User: The target is the CS domain of human protein SGT1 homolog: QSKIKYDWYQTESQVVITLMIKNVQKNDVNVEFSEKELSALVKLPSGEDYNLKLELLHPIIPEQSTFKVLSTKIEIKLKKPEAVRWEKLE

The starting minibinder is: GILREIRDLVRAFFGTRAANSPRAMERLLQRIRDAISRVSDPRALATLEGLYDFVLDPYALRFLDADDQ

Here is the predicted structure of the unmutated complex.
Amino acid sequence: QSKIKYDWYQTESQVVITLMIKNVQKNDVNVEFSEKELSALVKLPSGEDYNLKLELLHPIIPEQSTFKVLSTKIEIKLKKPEAVRWEKLE
Amino acid sequence: GILREIRDLVRAFFGTRAANSPRAMERLLQRIRDAISRVSDPRALATLEGLYDFVLDPYALRFLDADDQ
């Protein structure tokens, strides 16, 4: 029921998505990358699950994409195969 | 150039009453996102991404869903 917001920006080489979820440990986060899909499942401190699934506007390189769990957020970096500007995320 | 402009803008922003406005912070975030998309130099990019985080963190803590804290 929580409203979890995310923001995103891009560089020539990456799309960066920030999930604004505090106090989540790495073991509670599952992020899966595919060429056209991002899937993030997060077990919240409340016990509730947060699920984000995005059908991406352009392809990414899954094996070069990463995520990092920080105390105030989860940062997801999607690797672009080409320096194509994304007009929107999906 | 654009890095110095954004750095000065962020510094000045947090010295004003605009820092209490979620709309003003959203506009600042948009300026930073735009600058990031136009920069190829890795050192300038790293600095801009740091400025993005510097603005996004307090924005998220203060203005996104007070019920979630």

Advisor: The structures and binding effects described here may be plausible, but all are computed, not measured.

User: The first trial is L56H. Binder L56, in helix 3, rests against target T18 and M20. What happens?

Advisor: The modelled interface deteriorates sharply, and no reliable binding arrangement emerges. Polar histidine probably suits this largely nonpolar patch poorly.

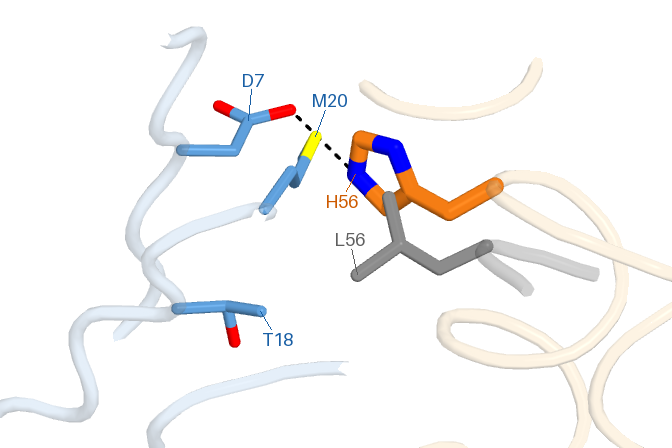
L56H is shown with the old side chain gray, the new one orange, and target D7, T18 and M20 blue. Here and below, any dashes link polar atoms that lie close in one sampled model; some don't hold up in repeat predictions, and the text doesn't count them.

User: Next door, D57 forms a salt bridge with target K73. What about D57K?

Advisor: There is a large deterioration, with the binder's placement left uncertain. The likely cause is that reversing the charge turns attraction to K73 into repulsion.

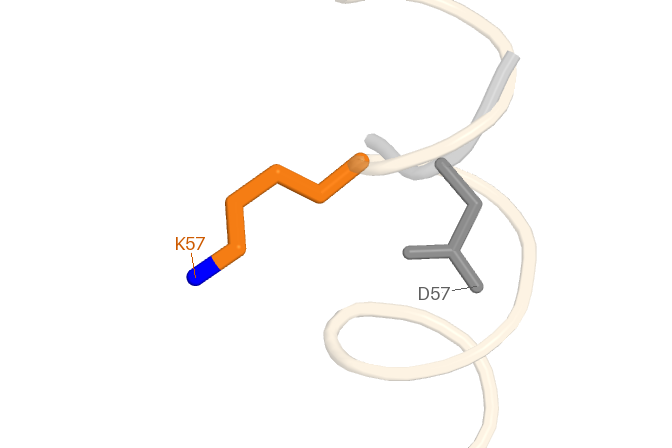
D57K is shown with the old binder overlaid on the new pose and no target residue close enough to draw.

User: And D53K? D53, also in helix 3, pairs with target K73 but lies near the negative E75.

Advisor: The modelled interface holds level. K53 pairs with E75 instead, so one salt bridge may simply replace another. The parent sequence stays.

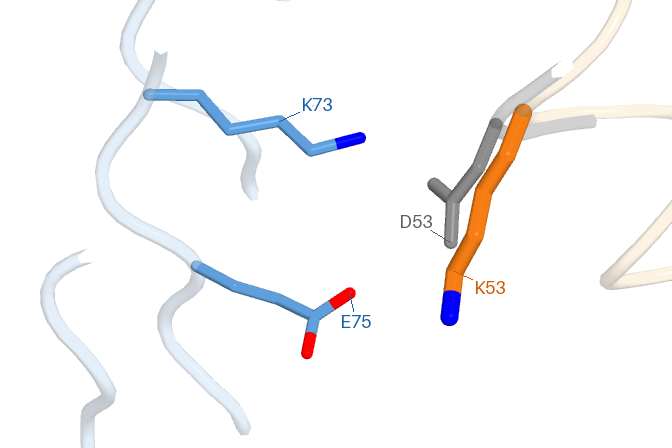
D53K is shown with target K73 and E75.

User: In helix 2, R33 lies against target D7 and Y9, forming a salt bridge with D7. What does R33V do?

Advisor: It makes the modelled interface deteriorate. Valine still touches Y9 but loses D7, suggesting that arginine's reach and charge matter.

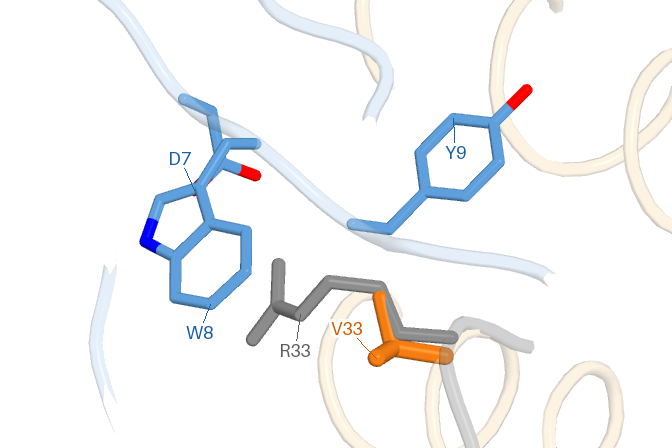
R33V is shown with target D7, W8 and Y9.

User: L56A/D68N changes the leucine on target T18 and M20, plus a tail aspartate that grazes target S2 and K3. How does it fare?

Advisor: The modelled interface deteriorates greatly. A56 has no lasting contact, while N68 hydrogen-bonds to the K3 backbone. Lost leucine packing is a plausible cause, though this trial cannot separate the edits.

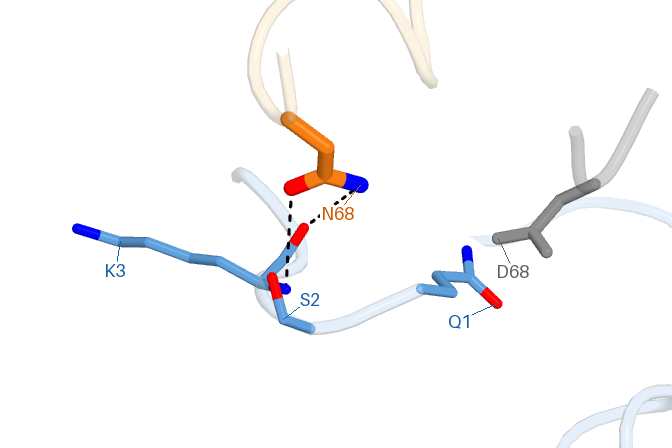
D68N is shown with target Q1, S2 and K3, the old binder overlaid on the new pose.

User: What if R33H replaces the arginine that meets target D7 and Y9?

Advisor: The modelled interface deteriorates. Like valine, histidine keeps only Y9, and new polar contacts elsewhere apparently cannot make up for the D7 salt bridge.

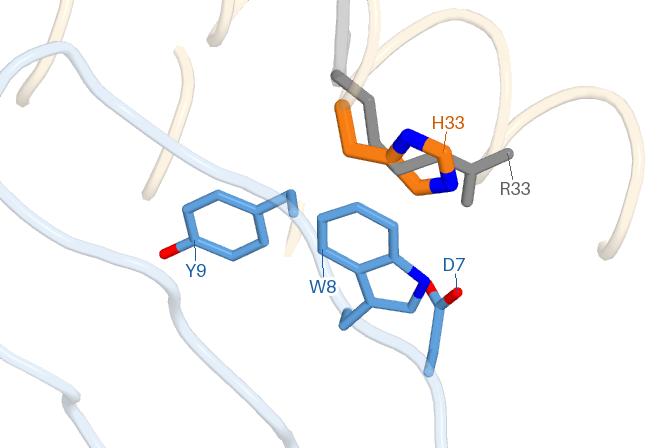
R33H is shown with target D7, W8 and Y9.

User: L64, in the loop after helix 3, leans on target K5 and M20. What about L64I?

Advisor: Little changes, and the edit is not kept. Isoleucine, similar in size and chemistry, touches the same residues.

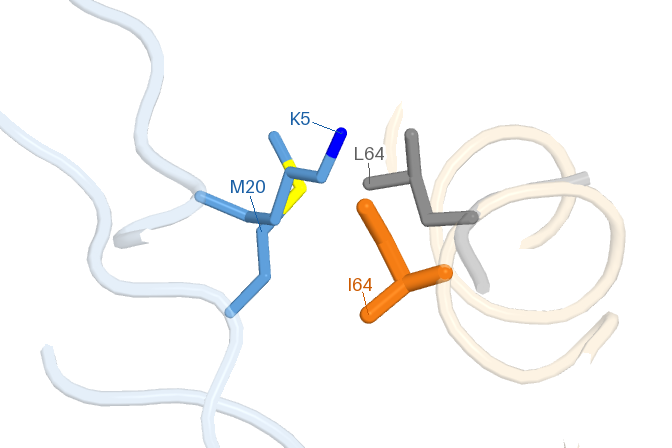
L64I is shown with target K5 and M20.

User: A60, in helix 3, touches target M20. What does A60I do?

Advisor: The modelled interface improves. I60 reaches target K22 and K73 as well as M20, probably filling space beside the methionine and the lysines' hydrocarbon stems. Binder E26 also gains a salt bridge to target K5, and binder D57 a hydrogen bond to target T72. A60I enters the parent sequence.

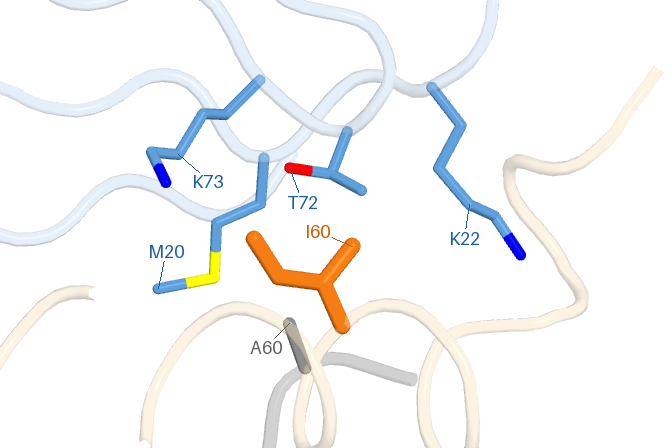
A60I is shown with target M20, K22, T72 and K73.

User: Earlier in that helix, L45 sits against target T11. How does L45D fare?

Advisor: It comes out about even, so the parent sequence stands. D45 only brushes T11, and binder E49 loses its hydrogen bond to target Y9. These contacts may matter little, or new packing elsewhere may compensate.

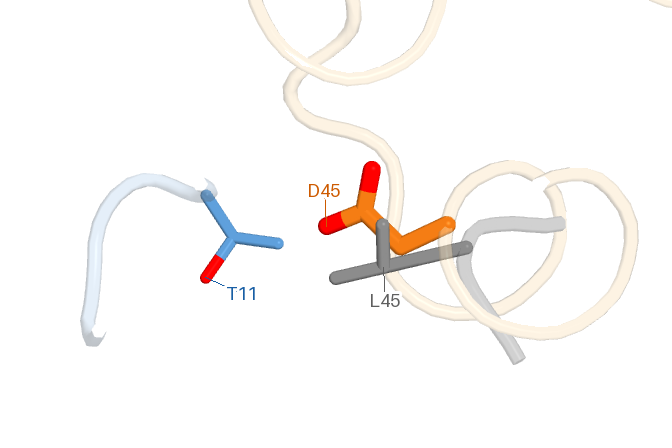
L45D is shown with target T11.

User: And I60L/L64I? I60 contacts target M20, K22 and K73, while L64 contacts target K5 and M20.

Advisor: With this pair the modelled interface deteriorates. Both new residues touch M20 and hydrogen-bond to K22 through their backbones, but binder L56 loses target T18 and M20, and the E26 bridge to target K5 disappears. Altered branching may shift how the helix sits.

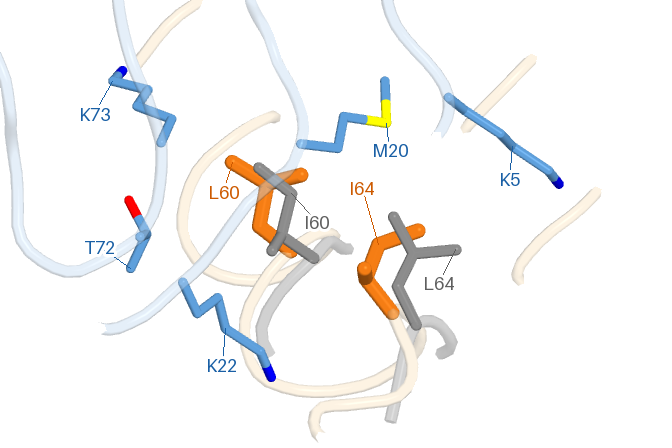
I60L/L64I is shown with target K5, M20, K22, T72 and K73.

User: In the parent sequence, D68 now lies against target K22 and forms a salt bridge with it. What about D68Y?

Advisor: The modelled interface is essentially unchanged, and D68 stays. Tyrosine finds no stable partner, so that bridge seems dispensable.

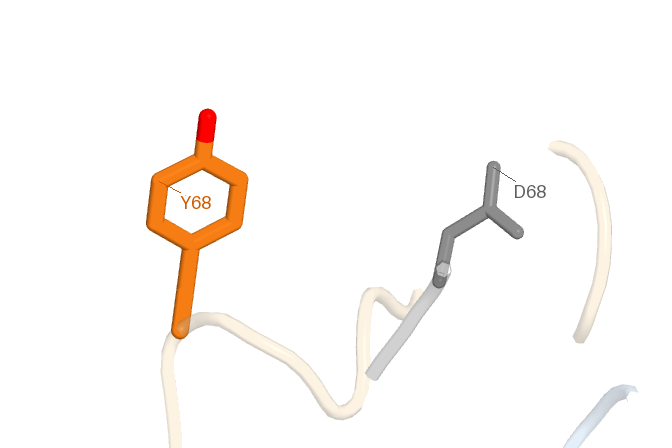
D68Y is shown with the old binder overlaid on the new pose and no target residue within drawing range.

User: D57 now hydrogen-bonds to target T72 besides pairing with K73. What follows from D57I?

Advisor: The modelled interface deteriorates severely, leaving no dependable pose. Since both isoleucine and lysine fare badly, losing aspartate's interactions is a likelier explanation than repulsion alone.

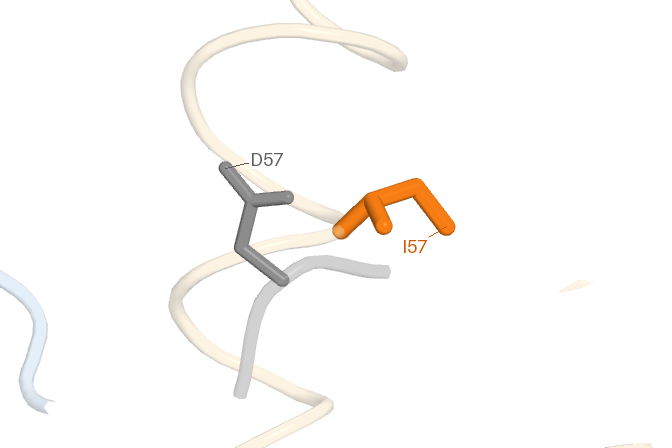
D57I is shown with the old binder overlaid on the new pose and no target residue near enough to draw.

User: What about D68N alone, replacing the aspartate paired with target K22?

Advisor: The modelled interface improves slightly, and D68N joins the parent sequence. N68 settles against target I4, M20 and I21, while the binder's L64 backbone hydrogen-bonds to K22. A neutral amide may sit more easily beside these nonpolar residues. This also points to L56A as the harmful half of L56A/D68N.

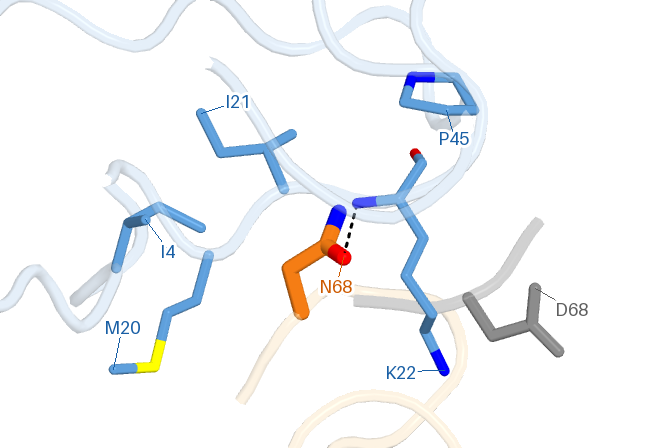
D68N is shown with target I4, M20, I21, K22 and P45, the old binder overlaid on the new pose.

User: S37, in helix 2, hydrogen-bonds to target R85, and D53 pairs with target K73 near E75. What does S37G/D53N do?

Advisor: It brings a small improvement, and both edits carry forward. G37 only skims target Q10 and R85, and N53 scarcely meets K73 and E75. Relieving repulsion from E75 might help, but neither edit is tested alone.

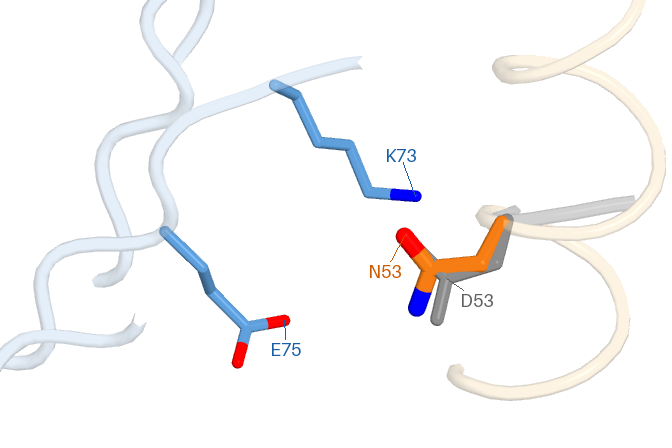
D53N is shown with target K73 and E75.

User: L64 touches target K5 and M20, with its backbone bonded to K22. How does L64I fare in this parent sequence?

Advisor: The modelled interface holds steady, and L64 remains. Isoleucine preserves those contacts, and its repeated lack of effect suggests that I60L drove the setback in I60L/L64I.

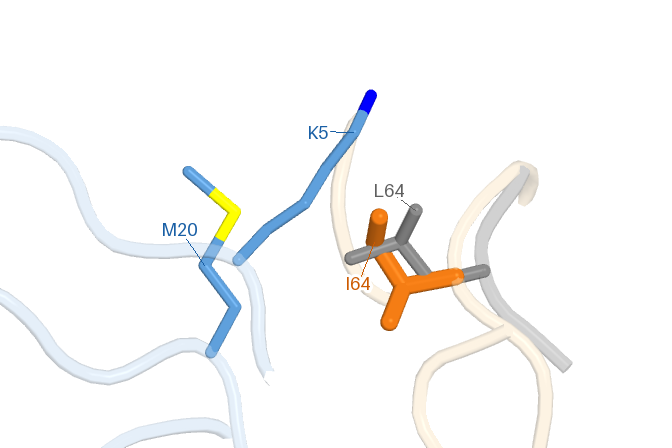
L64I is shown with target K5 and M20.

User: Y59, in helix 3, hydrogen-bonds to target K5 and rests on M20. What about Y59K?

Advisor: The modelled interface deteriorates. K59 hardly reaches M20, and binder E26 and L64 both lose K5. Removing the ring and placing a positive charge near K5 probably unsettles this patch.

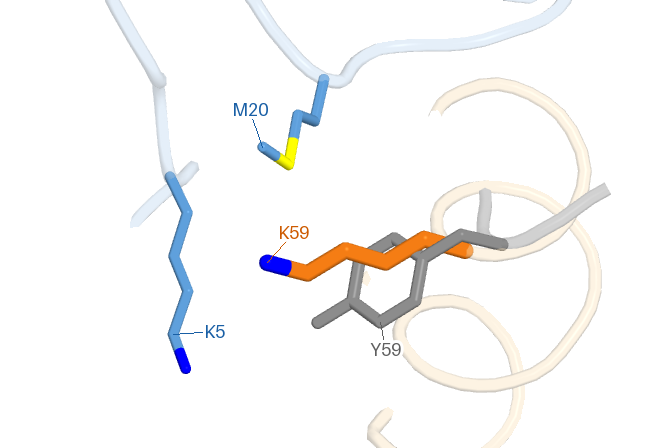
Y59K is shown with target K5 and M20.

User: Which design is best overall?

Advisor: It carries S37G/D53N/A60I/D68N, and its confidently predicted interface is far better than the starting one: GILREIRDLVRAFFGTRAANSPRAMERLLQRIRDAIGRVSDPRALATLEGLYNFVLDPYILRFLDADNQ

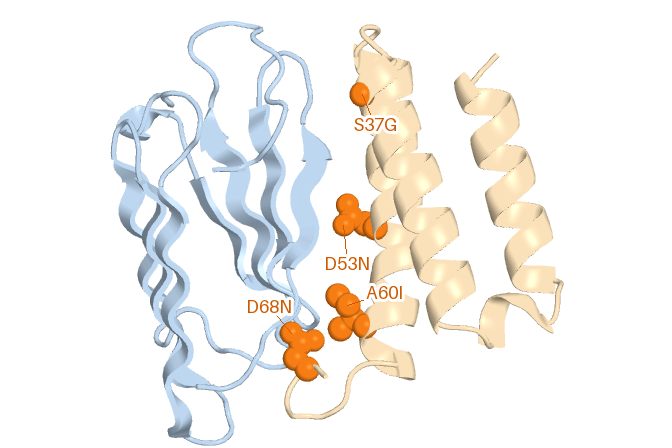
The whole final complex is shown with the target pale blue, the binder pale orange, and side chains that differ from the start as orange spheres.

User: What does this target want from a binder?

Advisor: The predictions favor nonpolar packing around target M20, supplied by leucine at binder position 56, tyrosine at 59, isoleucine at 60, and leucine or isoleucine at 64. They also favor charged anchors: aspartate at 57 for target K73 and T72, and arginine at 33 for target D7. Binder I36, E49 and Y52 cover target Y9, though no trial tests them.

Asparagine at 68 and the G37/N53 pair offer small predicted gains, while position 45 tolerates aspartate. The predictions argue against a small or polar residue at 56, lysine at 59, probably leucine at 60, and giving up either charged anchor.